# Designing a minibinder against a Bacteroidota thioredoxin

A tryptophan sits immediately before the cysteine pair of this target, a thiol-disulfide isomerase/thioredoxin from Bacteroidota. Its broad indole ring offers a nonpolar surface to a 65-residue helical minibinder. All structures and outcomes here are computed predictions about the interface, not measurements.

Target sequence: MKTYNSAYGKEIARKIASLKGGSPGSKAFEFQAADINGKPLELAVFKGKYVLLDFWASWCVPCRKGNPHLIDLYGKYKNKGFEIIGVASDDQNPAAWLKAVEQDKIEIWNHVLSGLKMEKGEFDRSKSISDHYGISTLPTKILINPEGIIVGRYGSGAGTDDELDKKLAEVFGAQ

Starting binder: GLSEKEKYRYYIGEMMDRIKSSVEEGAFTDEDIKEQYEFLKDSVKEKFPESFDEFVEFFKSLLNR

That tryptophan is the target's W59. The binder's first helix runs past it, reaching from the target's F123 to T137, while the second helix lies against W59, V61 and K65. Each step makes two changes to the template, meaning the best design so far.

## Step 1: Y10->F and A27->V

The binder's Y10, in helix 1, rests on the target's M118, G121 and F123, and its loop residue A27 touches the target's S156. Predicted affinity comes out essentially flat, so the template stays.

F10 keeps the same partners, suggesting that the ring matters more than the hydroxyl. V27 touches the target's T137 instead of S156.

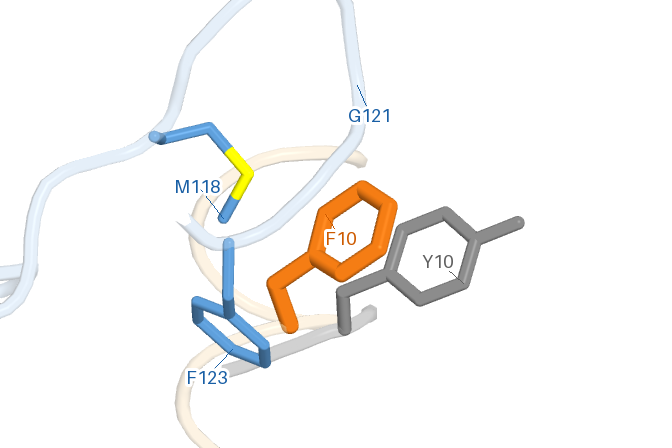
Y10->F beside the target's M118, G121 and F123, with the old side chain gray, the new one orange and target residues blue. Here and below, any dashes link polar atoms that lie close in one sampled model; the text follows the consensus of the predictions, so the two can differ.

## Step 2: K7->V and D32->G

The binder's K7, in helix 1, grazes the target's M118. D32, in helix 2, lies against the target's V61 and forms a salt bridge with K65. The variant's predicted grip is far looser, and it is dropped.

No reliable bound arrangement emerges. Glycine removes the carboxylate and favors helices poorly, making it the likelier culprit, though valine may contribute.

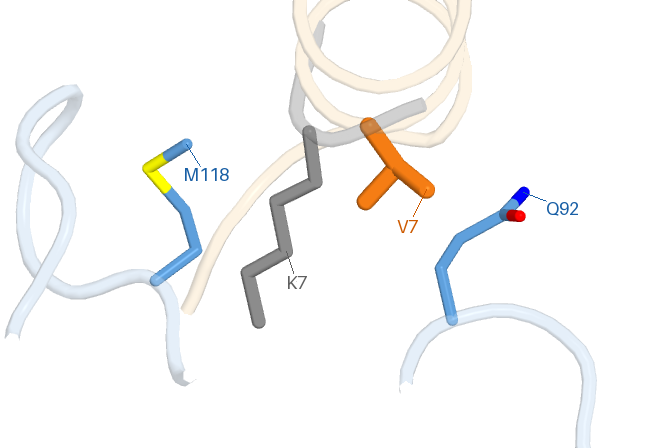
K7->V overlaid on the template's pose, near the target's Q92 and M118.

## Step 3: F28->D and D32->M

Consider changing the binder's loop residue F28, which covers the target's P62, together with D32, the partner of the target's K65. The pair is predicted to worsen binding greatly and is discarded.

The model cannot place this binder confidently. Aspartate puts charge against a nonpolar proline ring, and methionine cannot form a salt bridge, so either could be responsible.

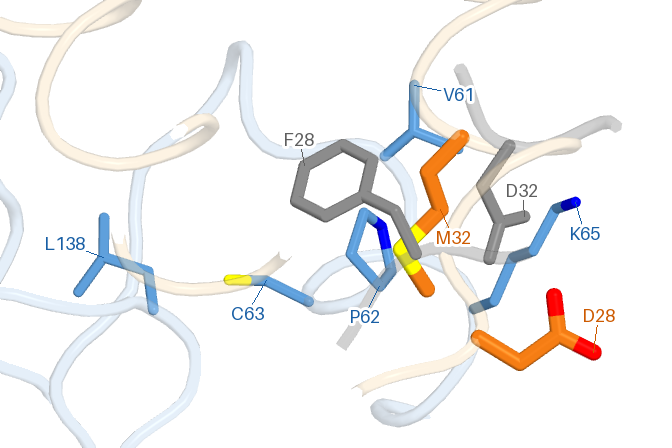
F28->D and D32->M overlaid on the template's pose, with the target's V61, P62, K65 and L138.

## Step 4: E14->D and R18->S

In the binder's first helix, E14 touches the target's L116 and F123 and pairs with R125. R18 hydrogen-bonds to the target's S89 and leans on S136. On this prediction, the changes would make binding much weaker, so neither is kept.

The binder shifts. D14 retains its partners, while S18 trades the old contacts for the target's W59. Serine may be too small to fill this space.

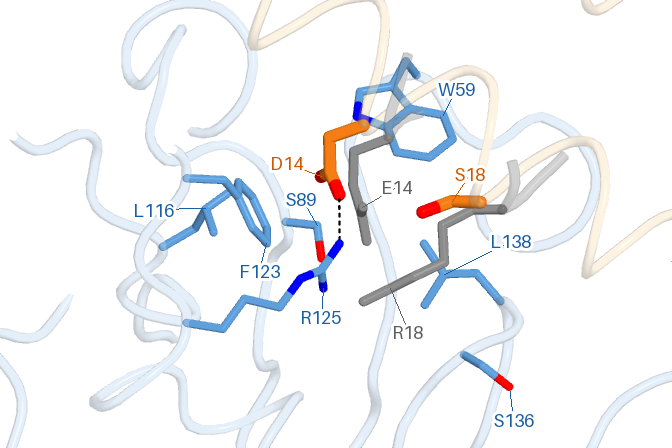
E14->D and R18->S among the target's W59, S89, L116, F123, R125 and S136.

## Step 5: E25->I and E35->K

The binder's E25 ends helix 1 against the target's T137. E35, in helix 2, touches the target's V61 and forms a salt bridge with K65. Computed affinity falls sharply, and the template stands.

The bound position becomes uncertain. A lysine facing the target's K65 plausibly turns attraction into repulsion, although the isoleucine's share is unknown.

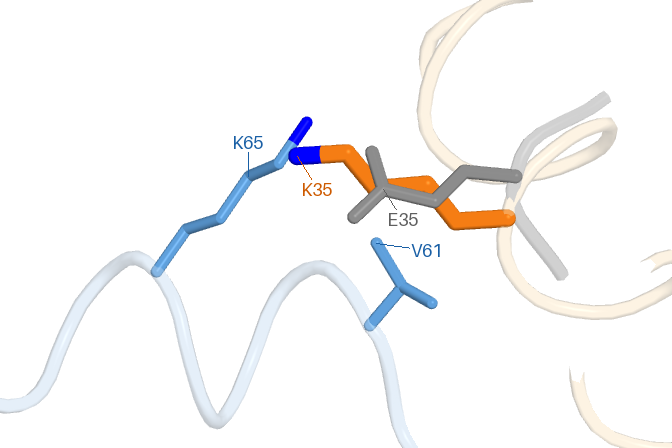
E35->K overlaid on the template's pose, beside the target's V61 and K65.

## Step 6: M15->R and A27->P

The binder's M15, in helix 1, lies on the target's W59, and A27 meets the target's S156. The modelled grip is far looser than before, so the variant is set aside.

R15 still touches W59, and P27 reaches the target's S156 and G157. However, the binder's D32 and E35 leave the target's V61. A stiffened loop or a crowded arginine might disturb how helix 2 sits.

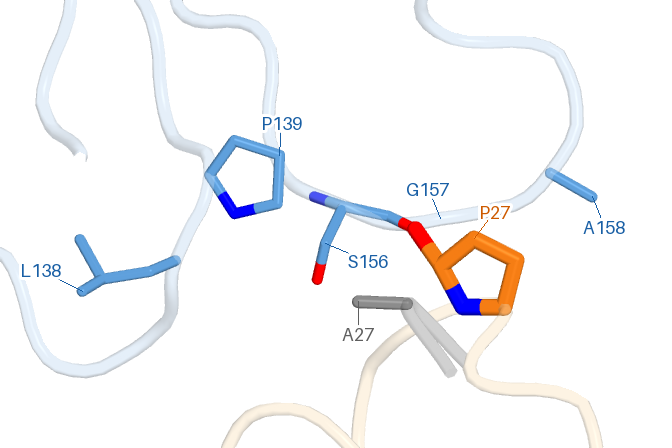
A27->P near the target's P139, S156 and G157.

## Step 7: Y8->W and F28->M

Take the binder's Y8, which meets the target's Q92 from helix 1, and F28, on the target's P62. Changing them this way tends to worsen predicted binding, and the template is retained.

W8 extends to the target's N93, and M28 still touches P62. Extra reach brings no net gain, perhaps because flexible methionine covers proline less well than a flat ring.

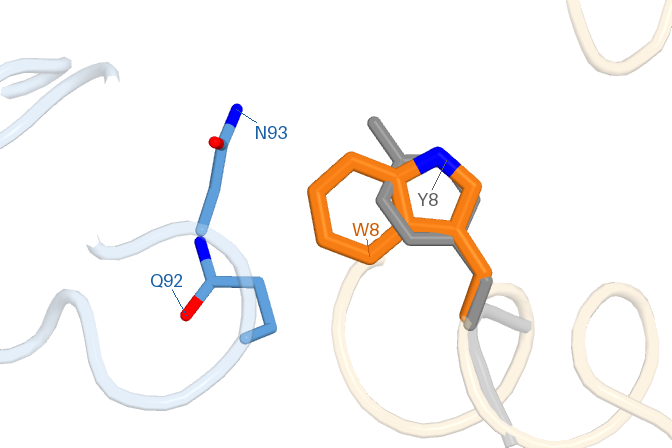
Y8->W beside the target's Q92 and N93.

## Step 8: M15->Y and F28->M

Here the binder's M15, on the target's W59, becomes aromatic, while F28 gives up its ring at the target's P62. The prediction makes binding much weaker, and neither change carries forward.

No dependable complex is found. Since M28 allows one in step 7, suspicion falls partly on tyrosine, which may be too bulky beside W59.

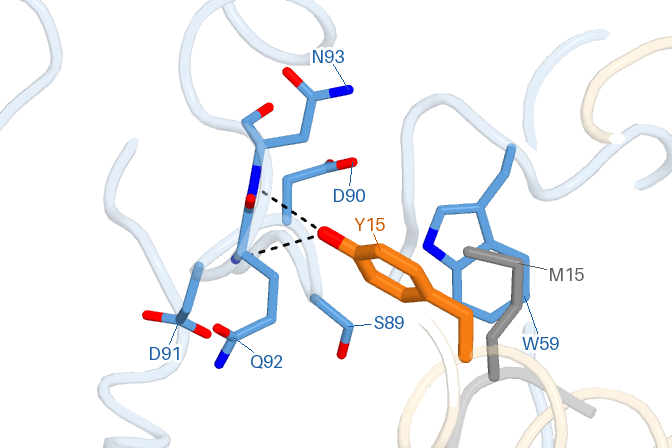
M15->Y near the target's W59, S89, D91 and Q92.

## Step 9: F28->M and F48->L

The change at the binder's F28, over the target's P62, now accompanies one at F48, a loop residue with no lasting target contact. Predicted affinity drops steeply, leaving the template in place.

M28 stays on P62 and L48 stays off the target, so the contacts hardly explain the size of the loss. F48 may support the binder's own fold.

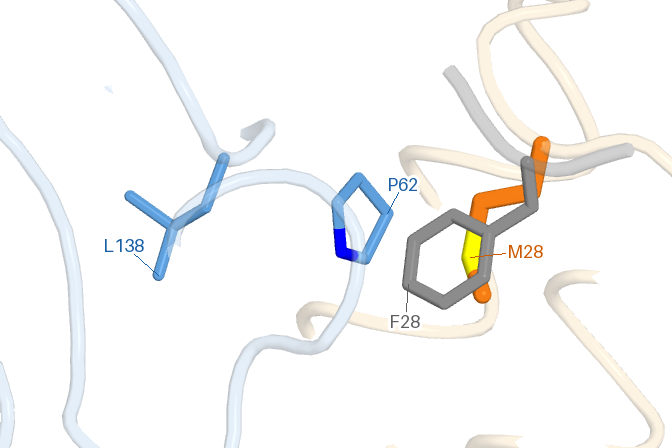
F28->M beside the target's P62 and L138.

## Step 10: M16->V and I19->R

Both binder positions lie in helix 1, where M16 makes no persistent target contact and I19 presses on the target's W59. The expected grip is much looser, and the pair is rejected.

The binder has no well-defined placement. Arginine may be hard to bury beside the indole, and valine may weaken the helix.

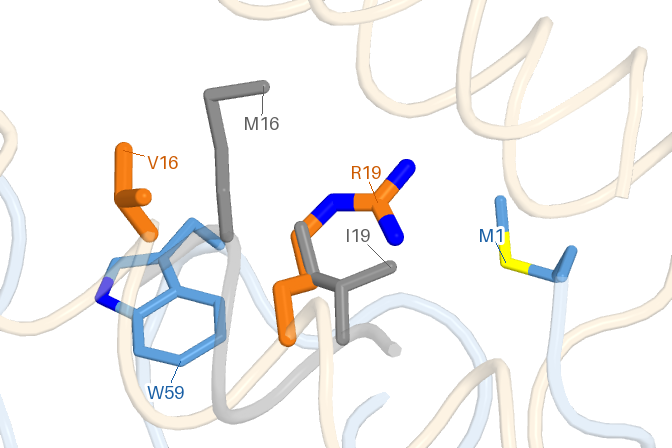
I19->R and M16->V, with the target's W59 and M1.

## Step 11: F28->W and F39->Y

Consider a larger ring at the binder's F28, on the target's P62, and a hydroxyl on F39, which meets the target's W59 from helix 2. Together they are predicted to improve binding, and this variant becomes the template.

W28 keeps P62 and hydrogen-bonds to the backbone of the target's L138. Y39 touches the target's V61 as well as W59. Both preserve aromatic packing while adding contact, so either may supply the gain.

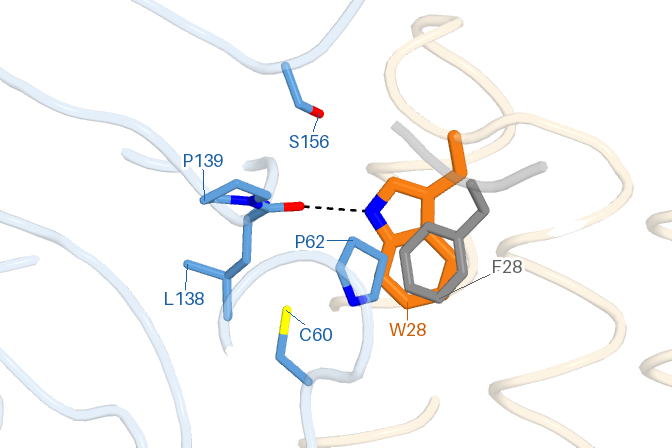
F28->W among the target's C60, P62, L138 and P139.

## Step 12: M15->E and E24->R

In helix 1, the binder's M15 lies on the target's W59, and E24 only brushes the target's K10. On this prediction, binding would be about the same, so the step 11 template remains.

E15 keeps W59 and hydrogen-bonds to the target's Q92, while R24 makes no regular contact. Glutamate is close to methionine in length, which may explain why it fits despite its charge.

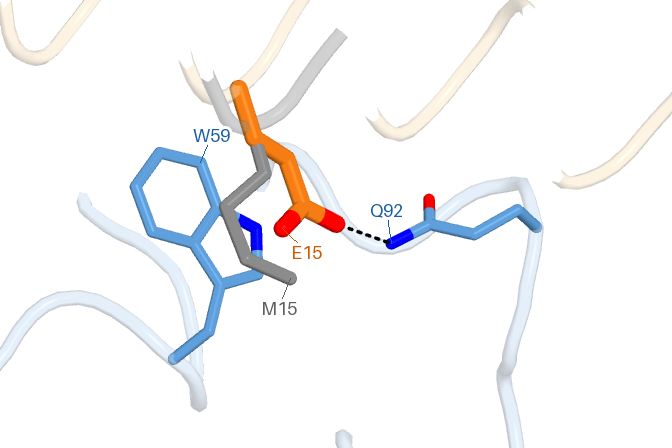
M15->E beside the target's W59 and Q92.

## Step 13: A27->N and Q36->L

In this template, the backbone of the binder's A27 hydrogen-bonds to the target's S156. Q36, in helix 2, touches the target's V61 and hydrogen-bonds to the backbone of W59 and V61. Computed affinity goes down, and the changes are dropped.

N27 merely touches S156, and L36 rests on W59. Leucine's side chain cannot hydrogen-bond, so it probably leaves the target's backbone groups unsatisfied.

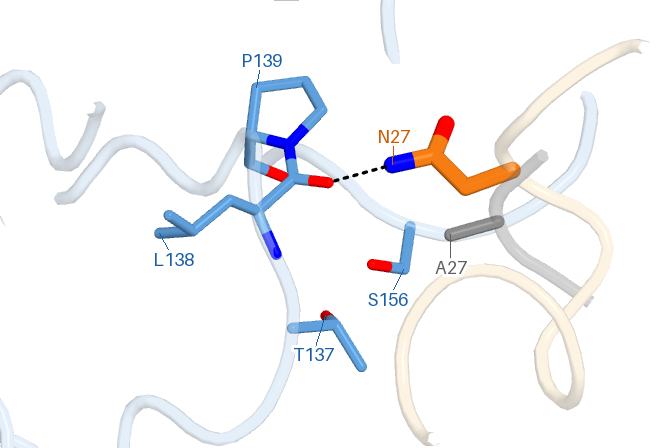
A27->N near the target's T137, P139 and S156.

## Step 14: R18->L and W28->Y

The binder's R18 now touches the target's W59 and L138 and hydrogen-bonds to the backbone of I135, close to the positive R125. The binder's W28 covers the target's P62 and bonds to the L138 backbone. The variant's predicted grip is tighter, making it the new template.

The binder shifts, and L18 nestles against the target's W59, S136 and L138. Y28 keeps P62 but loses the hydrogen bond. Leucine plausibly relieves charge repulsion while filling space that serine could not, though its effect is not separated from tyrosine's.

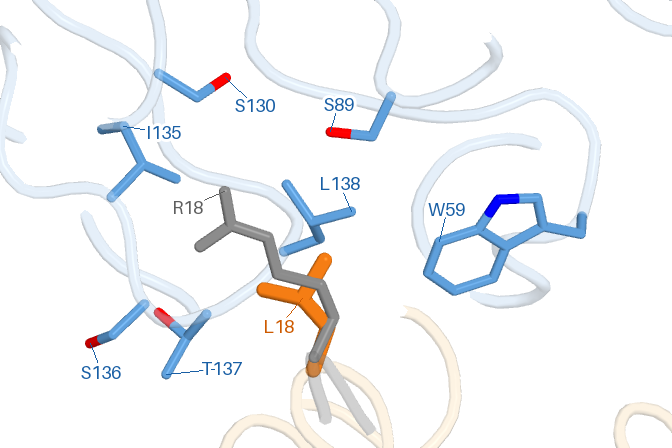
R18->L among the target's W59, I135, S136 and L138.

## Step 15: I19->V and Q36->F

Now take the binder's I19, on the target's W59, and Q36, bonded to the backbone of the target's W59 and V61. These changes tend to worsen modelled binding greatly and are not kept.

V19 and F36 both touch W59, but the backbone hydrogen bonds vanish, as does the salt bridge from the binder's E35 to the target's K65. As in step 13, nonpolar contact seems a poor substitute for glutamine's amide, and the smaller valine may add to the loss.

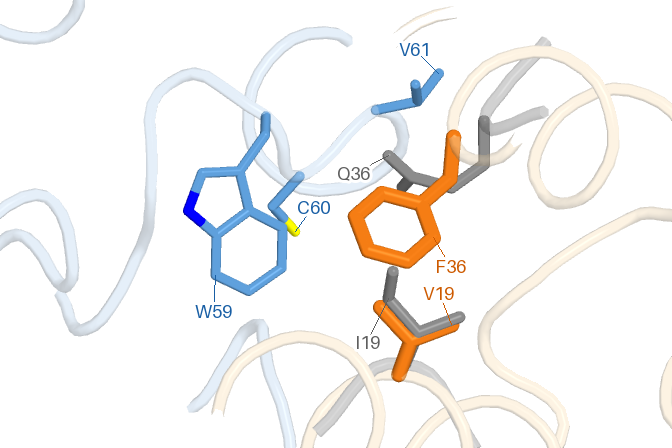
Q36->F and I19->V beside the target's W59, C60 and V61.

## Step 16: E14->P and E25->Y

The binder's E14 touches the target's L116 and F123 and pairs with R125, while E25 rests on the target's T137. The prediction leaves binding roughly unchanged, so the template stays.

P14 keeps the packing without the salt bridge. Y25 spreads over the target's K10, A13, T137 and G155, and its backbone hydrogen-bonds to K10. This broader contact may offset the lost charge pair and proline's strain on the helix.

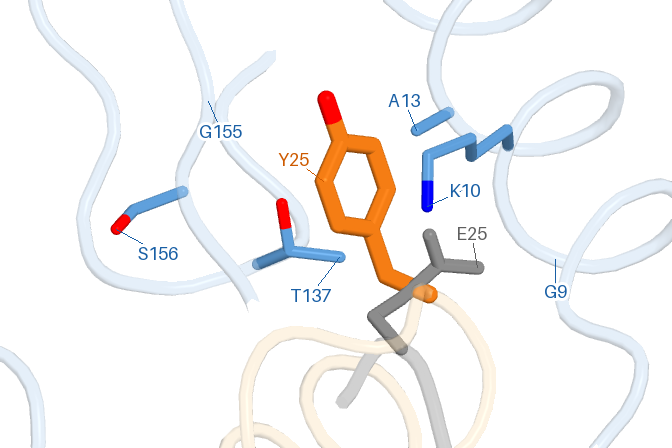
E25->Y among the target's K10, A13, T137 and G155.

## What this target wants

The best design comes from step 14 and carries R18->L, F28->Y and F39->Y. Its interface is modelled with confidence, and it is predicted to bind better than the starting design.

Final binder: GLSEKEKYRYYIGEMMDLIKSSVEEGAYTDEDIKEQYEYLKDSVKEKFPESFDEFVEFFKSLLNR

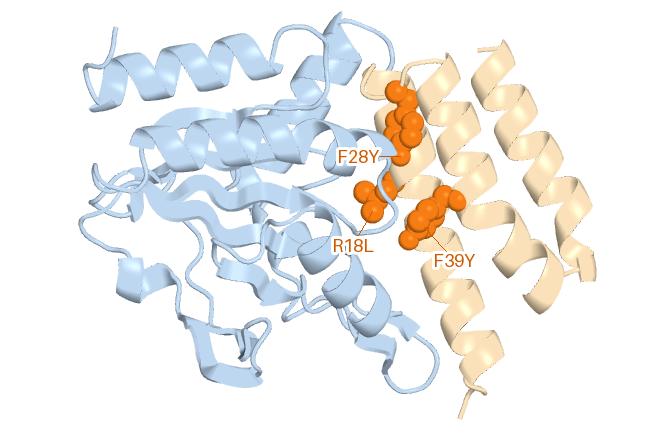
The final complex, with the target pale blue, the binder pale orange and side chains that differ from the start as orange spheres.

The predictions favor surrounding the target's W59 with well-fitted side chains: methionine or similarly sized glutamate at binder position 15, leucine at 18, isoleucine at 19 and an aromatic ring at 39. They also favor a ring at binder position 28, over the target's P62. The binder's Y10 and Y11 cover the target's patch of L116, M118 and F123, with phenylalanine tolerated at 10.

Among polar contacts, the predictions favor keeping the binder's Q36 for the target's backbone, and its acidic D32 and E35 for the target's K65. The binder's E14 salt bridge appears more negotiable.

Because the changes come in pairs, the warnings are inferences. The computed results argue against nonpolar residues at binder position 36, loss of the acids at 32 or 35, loss of the ring at 28, serine at 18, arginine or tyrosine at 15, and arginine or valine at 19.